# Nanobody mutants against a PH domain-containing protein

The target was a PH domain-containing protein from Gammaproteobacteria.

Target sequence, possibly a single domain: MKLRWSDRSTDDLAEIYWYIARNNPQNAKQWVDKLRKRARDAAHSALIGRIVPELGQADIREVFVEHYRIVYRVEDDGISVLTVFEGHRVLKL

Starting nanobody, numbered sequentially rather than by an antibody scheme: QLQLVESGGGLVQAGGSMRLSCAASRNIVEYTMGWHRQAPGKQRELVAKIAFAITYYADSVKGRFTISRDNTKNTVYLQMNSLKVEDTAVYYCAAKDRSSGAWYWGQGTQVTVSS

Co-folded model of the target and the binder:
């Protein structure tokens, strides 16, 4: 099963890393690794994520790591991560 | 301020390989580094980018191109394999300063893939 990261989600991961790394580089790596692992697990079971309520589209789903939302598109051979962000449950695309 | 100088371009036969280099005038650890290209008559497009160990590739180059960097030399590389005529373009090194949002560009290096 394929896992793809969009241009935007790549920037999102880098921003999360840099935000945390200013004070704790080891913690930043652990957090990014958690986000990557969660997305990889979703790629194996793409429908396990809930439909993003703001969009209501069956092929746009999300999974969580604590307060981070990983929003992805379901594809025939895996997923494409569209964005990753810290926040409440409100999506702004 | 941040200056980027590309090298390694030239003429190569289709199916061949080429490695581009981009030397930065200062430490690049906090930058998102990337390669863009512009073919004649087309808009400049993102080819690949790297921040830390996080990479992105355009679909047209996945599996053929590899971006990497050496922070001790302040240098970013683009290894291009299985080159196609469609890869012919001017290749630009780019850097985005994440704190300021500023973009820095090199002057470009020509890559020509002949059949």
């Amino acid at each position: 099963m394929k896992l793809r990261w969009s241009d935007r989600s790549t920037d999102d991961l880098a921003e999360i890393y840099w935000y945390i790394a200013r004070n704790n580089p080891q913690n930043a790596k652990q957090w990014v690794d958690k986000l990557r692992k969660r997305a990889r697990d979703a790629a194996h079971s793409a429908l396990i994520g809930r439909i993003v309520p703001e969009l209501g589209q069956a092929d746009i789903r999300e999974v969580f790591v604590e307060h981070y939302r990983i929003v992805y598109r379901v594809e025939d051979d895996g997923i494409s991560v569209l964005t990753v962000f810290e926040g409440h449950r409100v999506l702004k695309l | 301020q941040l200056q980027l100088v590309e090298s390694g371009g030239g003429l190569v036969q289709a199916g061949g390989s080429m490695r581009l280099s981009c030397a930065a005038s200062r430490n690049i650890v906090e930058y998102t580094m990337g390669w863009h290209r512009q073919a004649p008559g087309k808009q400049r497009e993102l080819v690949a980018k790297i921040a830390f160990a996080i990479t992105y590739y355009a679909d047209s180059v996945k599996g053929r191109f590899t971006i990497s960097r050496d922070n001790t030399k302040n240098t970013v590389y683009l290894q291009m394999n299985s080159l196609k005529v469609e890869d012919t373009a001017v290749y630009y090194c780019a850097a985005k300063d994440r704190s300021s949002g500023a973009w820095y560009w090199g002057q470009g290096t020509q890559v020509t893939v002949s059949s």

Structures and outcomes were computed, not measured, so every verdict on binding rests on a predicted interface.

## Mutant 1: A51Y and F52V

The nanobody's CDR2 received A51Y and F52V, and this mutant came out ahead of the starting design in the prediction. A51 had only grazed target A14, while F52 had lain against target A14, Y17 and W18. Afterwards Y51 covered all three of these helical residues and V52 retained Y17, although binder I54 lost its contact with target T10.

In effect, the aromatic ring moved one position along the loop, where it may have fitted better over the small alanine and beside the two target rings. Neither mutation was tested alone, and both were carried forward as the current lead.

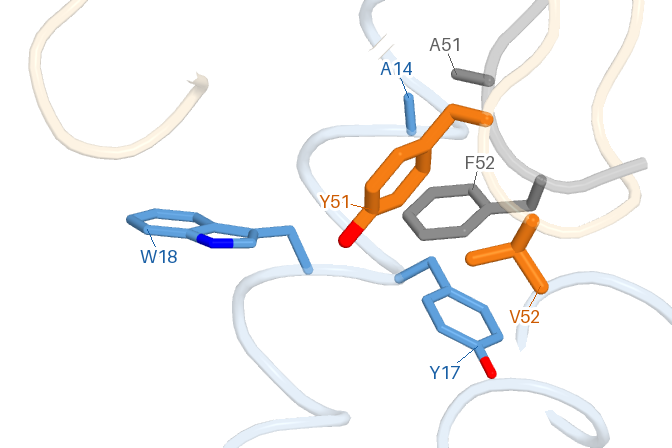
A51Y and F52V are shown with target A14, Y17 and W18, with old side chains in gray, new ones in orange and target residues in blue. Each close-up shows one of several predicted models, with close polar atoms joined by dashes; some don't hold up in repeat predictions, and the text doesn't count them.

## Mutant 2: T32H

T32H, in CDR1, came out behind the current lead in the prediction and was dropped. The threonine had made no consistent contact with the target, and the histidine only brushed target A14. Meanwhile, binder R98 stopped packing against that same alanine. The larger ring may have disturbed the local packing while offering little in return.

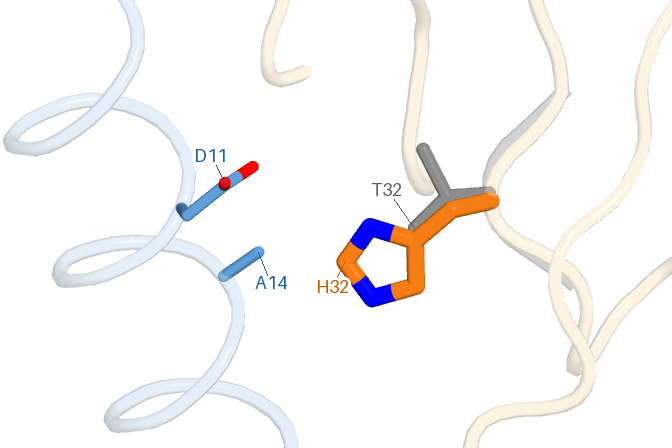
T32H is shown beside target D11 and A14.

## Mutant 3: K49L and Y51F

With K49L and Y51F in CDR2, the prediction put the mutant far behind the current lead. K49 had formed salt bridges with target D7 and D11 and rested against T10, while Y51 had covered target A14, Y17 and W18. The mutant could not be placed reliably on the target.

Leucine cannot pair with carboxylates, whereas phenylalanine preserves the ring of tyrosine. The lost charge therefore seemed the likelier cause, although the pair did not separate it from the lost hydroxyl.

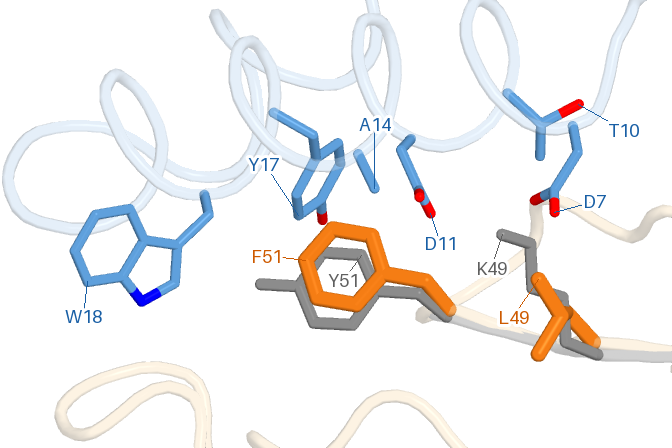
K49L and Y51F are overlaid on the earlier pose, with target D7, T10, D11, A14, Y17 and W18.

## Mutant 4: T32H and I54F

Pairing T32H in CDR1 with I54F in CDR2 left the design far behind in the prediction. In the current lead, T32 had no stable partner, but I54 nestled among target L13, Y17 and V32. No dependable binding arrangement emerged for the mutant. Crowding of that hydrophobic patch was plausible, but T32H had already been unfavorable alone and could have contributed.

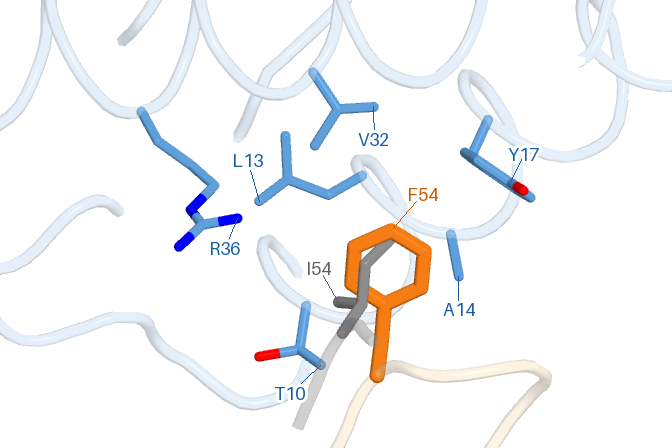
I54F is shown among target T10, L13, A14, Y17, V32 and R36.

## Mutant 5: I54F

I54F by itself also came out far behind the current lead. The isoleucine's contacts with target L13, Y17 and V32 again gave way to an uncertain pose, so this CDR2 mutation was sufficient for a large predicted loss. Both side chains are hydrophobic, which pointed to shape: a site suited to a compact, branched residue may have had no room for a rigid phenyl ring.

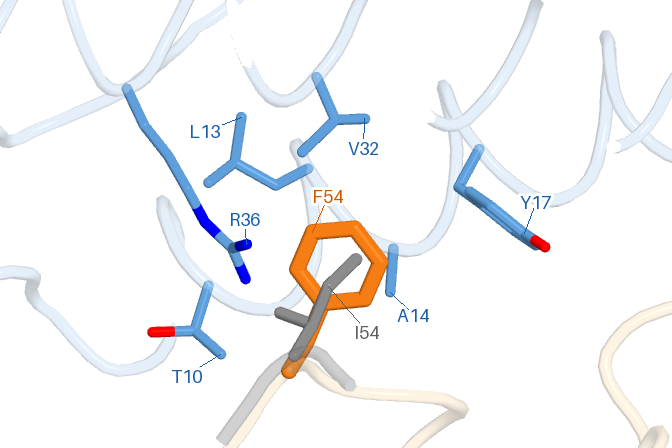
The single mutation I54F is drawn with target T10, L13, A14, Y17, V32 and R36.

## Mutant 6: Y56N

The CDR2 mutation Y56N fell far behind in the prediction. Y56 had lain across target loop residue S6 and the adjoining helical residues D7 and T10. With asparagine there, the nanobody had no trustworthy placement. A short amide can form hydrogen bonds, but it probably could not replace the broad packing surface of the tyrosine.

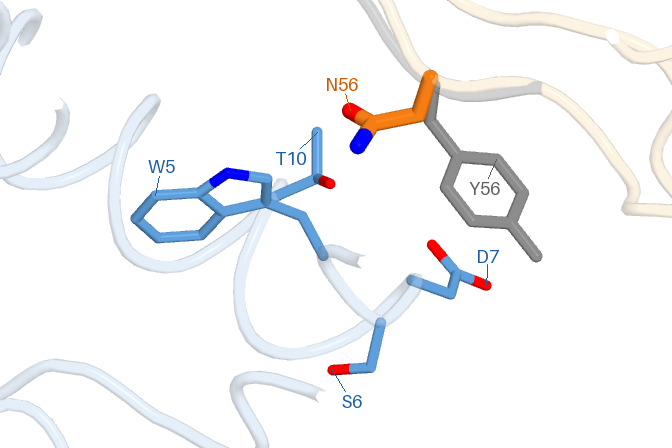
Y56N is superimposed on the earlier pose near target W5, S6, D7 and T10.

## Mutant 7: Y51V

Y51V, in CDR2, came out behind, and the current lead stayed as it was. Valine still touched target A14 and W18 but did not reach Y17 as tyrosine had. Binder R98 also lost its packing against target A14 and its salt bridge with E15. This single mutation suggested that position 51 benefited from a side chain large enough to span the whole patch.

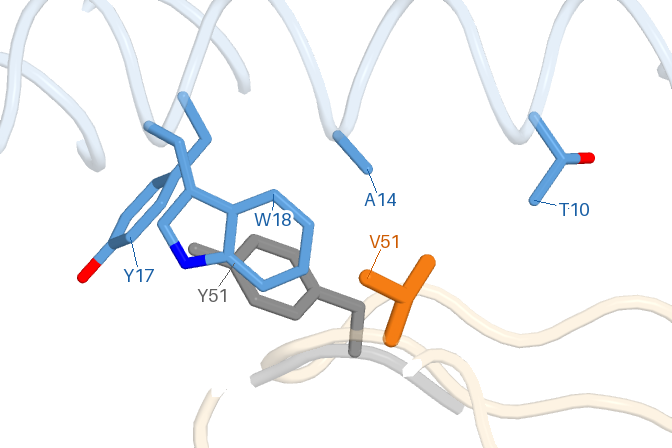
Y51V is shown facing target T10, A14, Y17 and W18.

## Mutant 8: R98I

R98I, in CDR3, came out ahead in the prediction. Arginine had hydrogen-bonded to the backbone of target D11, packed against A14, E15 and W18, and formed a salt bridge with E15. Isoleucine kept only the packing against E15 and W18, but other binder residues gained contacts. E30 hydrogen-bonded to target W18, S99 settled against the same tryptophan, and K49 hydrogen-bonded to the backbone of target D7.

Exposed salt bridges often contribute little because water competes for both charges. A compact hydrophobic residue may have suited the tryptophan better and let the surrounding loops seat more closely. R98I joined A51Y and F52V in the current lead.

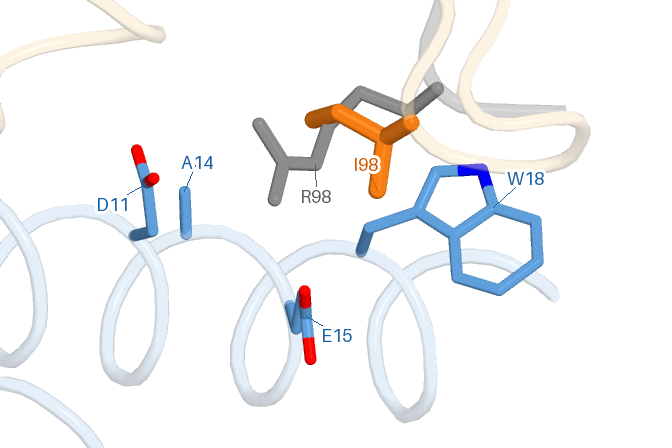
R98I is shown with target D11, A14, E15 and W18.

## Mutant 9: T55L and Y56I

The neighboring CDR2 mutations T55L and Y56I put the design far behind the current lead. T55 had only skimmed target T10, whereas Y56 had packed against S6, D7 and T10. The predicted complex was too uncertain to assign new contacts. Given the Y56N result, removal of the ring was the stronger suspect, although T55L was never tested separately.

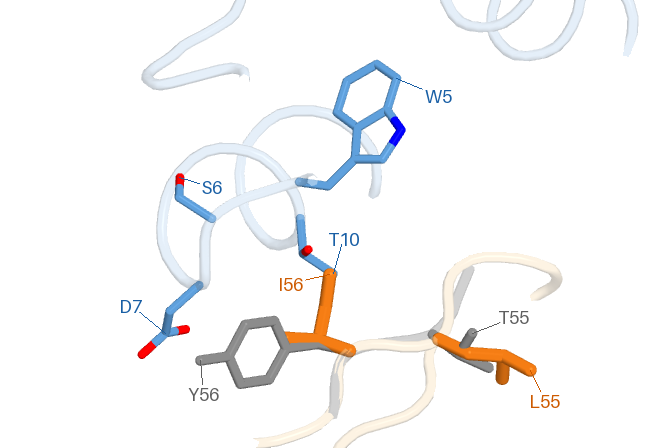
T55L and Y56I are laid onto the earlier pose beside target W5, S6, D7 and T10.

## Mutant 10: T32H and A53D

Combining T32H in CDR1 with A53D in CDR2 moved the design ahead in the prediction. T32 had made only glancing contact with target A14, whereas H32 packed against T10 and hydrogen-bonded to D11. D53 preserved the backbone hydrogen bond that alanine had made to target R36 and added a salt bridge to it, despite lying near the like-charged target D33.

Histidine had been unfavorable alone in an earlier lead, so its effect may have depended on D53 or I98. Alternatively, the new salt bridge may have supplied the gain. Neither mutation could be credited individually, and both entered the current lead.

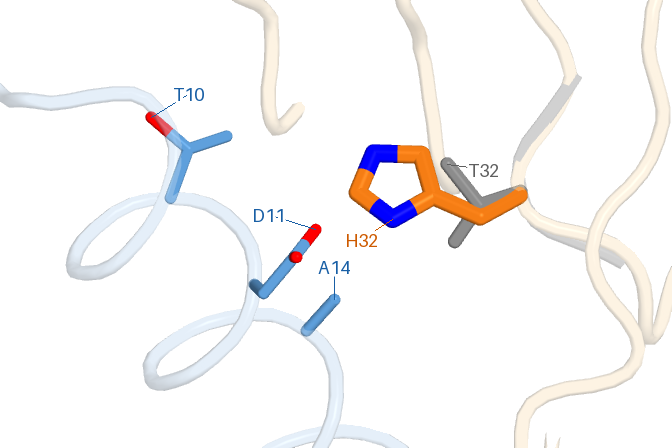
T32H is drawn next to target T10, D11 and A14.

## Mutant 11: E30D and Y56H

The prediction placed E30D in CDR1, together with Y56H in CDR2, far behind the current lead. The nanobody adopted a different pose. E30 had hydrogen-bonded to target W18, but the shorter D30 found no lasting partner. H56 lay against W18, away from the target S6, D7 and T10 patch that tyrosine had occupied. Keeping an acid and an aromatic ring at these positions was apparently not enough to hold the original orientation.

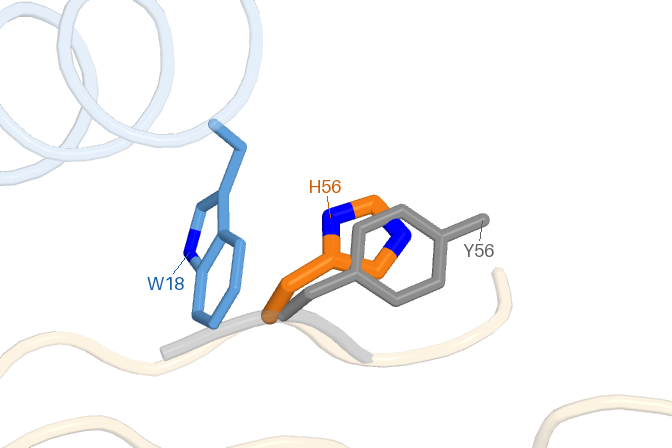
Y56H is shown with target W18, with the old binder laid onto the new pose.

## Mutant 12: Y51V and I98R

A mutant carrying Y51V in CDR2 and the reversion I98R in CDR3 came out far behind. V51 kept target A14 and W18 but lost Y17, and R98 touched W18 without the E15 contact of isoleucine. Binder H32 traded packing on target T10 for D11 and W18, and binder V52 picked up W18. Binder D53 was no longer close to target D33 but also lost its backbone hydrogen bond to R36.

Valine and arginine had each been the poorer choice in earlier single comparisons, so both probably contributed, and the added tryptophan contacts did not compensate.

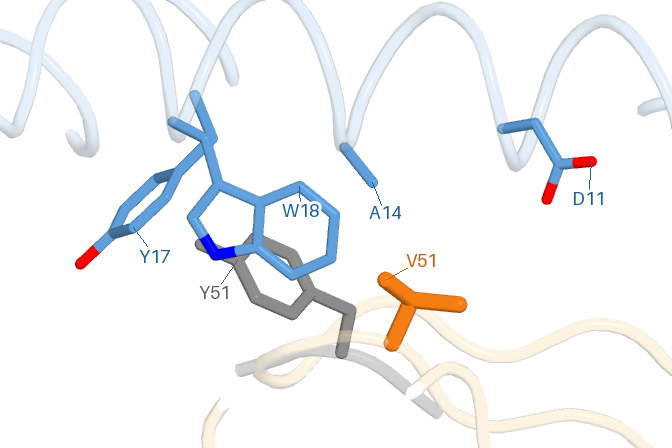
Y51V is drawn with target D11, A14, Y17 and W18.

## Mutant 13: D53L and I54F

D53L and I54F, both in CDR2, finished far behind the current lead in the prediction. D53 had paired with target R36, and I54 had fitted against target L13 and V32. The mutant yielded no convincing pose. Leucine removed any repulsion from target D33 but also the charge needed for the salt bridge. Because I54F alone had caused a large loss, this pair said little about position 53.

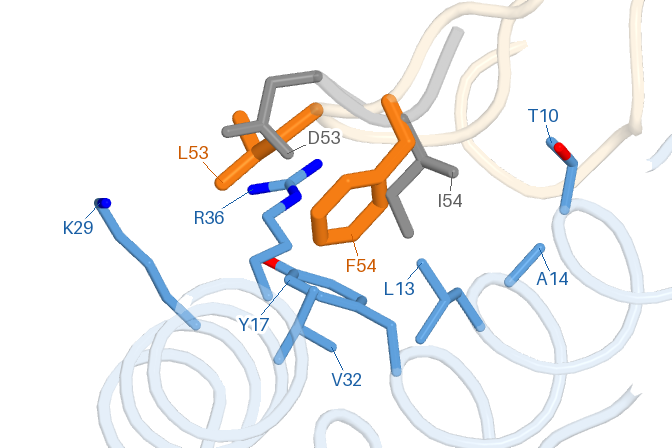
D53L and I54F are overlaid on the earlier pose, with target residues including L13, Y17, V32 and R36.

## Mutant 14: Y56E

With Y56E in CDR2, the design came out far behind. The tyrosine's packing against target S6, D7 and T10 was replaced by a complex that could not be modelled with confidence. Glutamate may have been repelled by target D7, but neutral asparagine had also done badly, making loss of the large ring the simpler shared explanation.

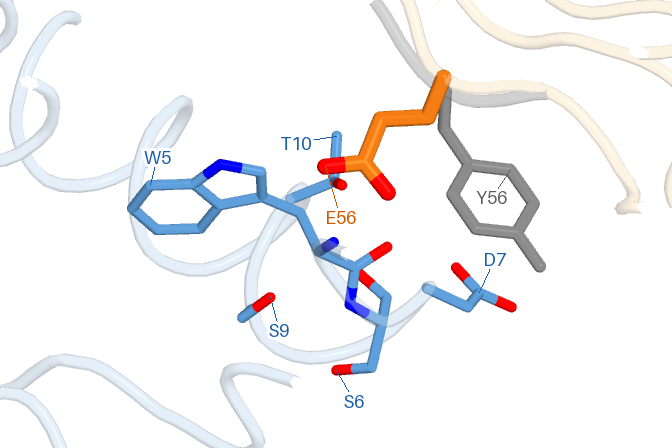
Y56E is superimposed on the earlier pose with target W5, S6, D7, S9 and T10.

## Mutant 15: S99P

S99P, in CDR3, came out about level with the current lead in the prediction and was not carried forward. Proline rested against target W18, as serine had. The contact therefore seemed not to need the serine hydroxyl, and the loop appeared to tolerate a more constrained backbone.

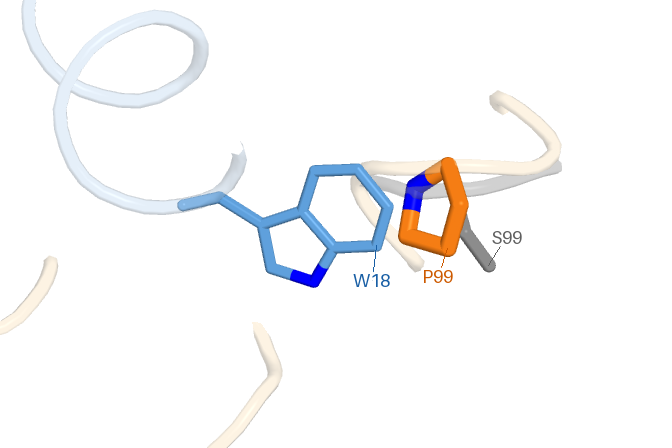
S99P is shown beside target W18.

## Mutant 16: Y51M and Y56R

The CDR2 pair Y51M and Y56R landed far behind in the prediction. Y51 had covered target A14, Y17 and W18, and Y56 had covered target S6, D7 and T10. No reliable placement remained from which to read new contacts. Exchanging two flat rings for flexible chains probably cost packing at both patches, although the share of each mutation was unresolved.

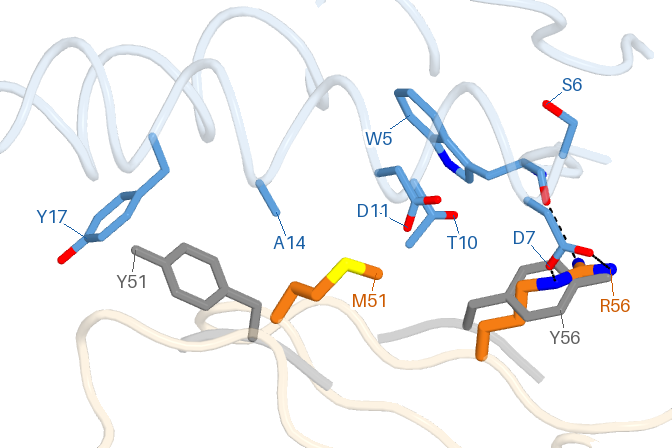
Y51M and Y56R are drawn with target W5, S6, D7, T10, D11, A14 and Y17.

## The final design

Mutant 10 was the best design overall and came out far ahead of the start, with a confidently predicted interface. It carried T32H, A51Y, F52V, A53D and R98I.

Final sequence: QLQLVESGGGLVQAGGSMRLSCAASRNIVEYHMGWHRQAPGKQRELVAKIYVDITYYADSVKGRFTISRDNTKNTVYLQMNSLKVEDTAVYYCAAKDISSGAWYWGQGTQVTVSS

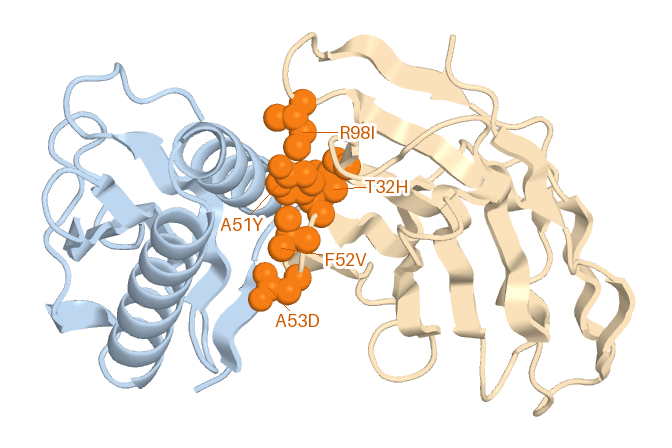
The whole final complex is shown with the target in pale blue, the binder in pale orange and the side chains that differ from the start as orange spheres.

## What this target wants from a binder

The predictions favored an interface carried largely by CDR2 against the target's helical surface. Binder position 51 did best with a tyrosine spanning target A14, Y17 and W18, alongside a smaller valine at 52. Position 54 favored compact isoleucine against target L13 and V32, and position 56 favored tyrosine over target S6, D7 and T10. Around target W18, isoleucine was preferred to arginine at binder position 98, E30 supplied a hydrogen bond, and position 99 accepted serine or proline.

The favored design also complemented the target's charges. Binder K49 paired with target D7 and D11, binder K96 and H32 engaged D11, and binder D53 paired with target R36, while framework L46 added packing against target D7. The individual value of these contacts was less certain, and H32 and D53 came out ahead only as a pair.

The predictions argued most clearly against phenylalanine at 54, valine at 51 and replacement of the tyrosine at 56, where every mutant tried fell far behind. They also cautioned against removing the positive charge at 49, although that evidence came from a double mutant.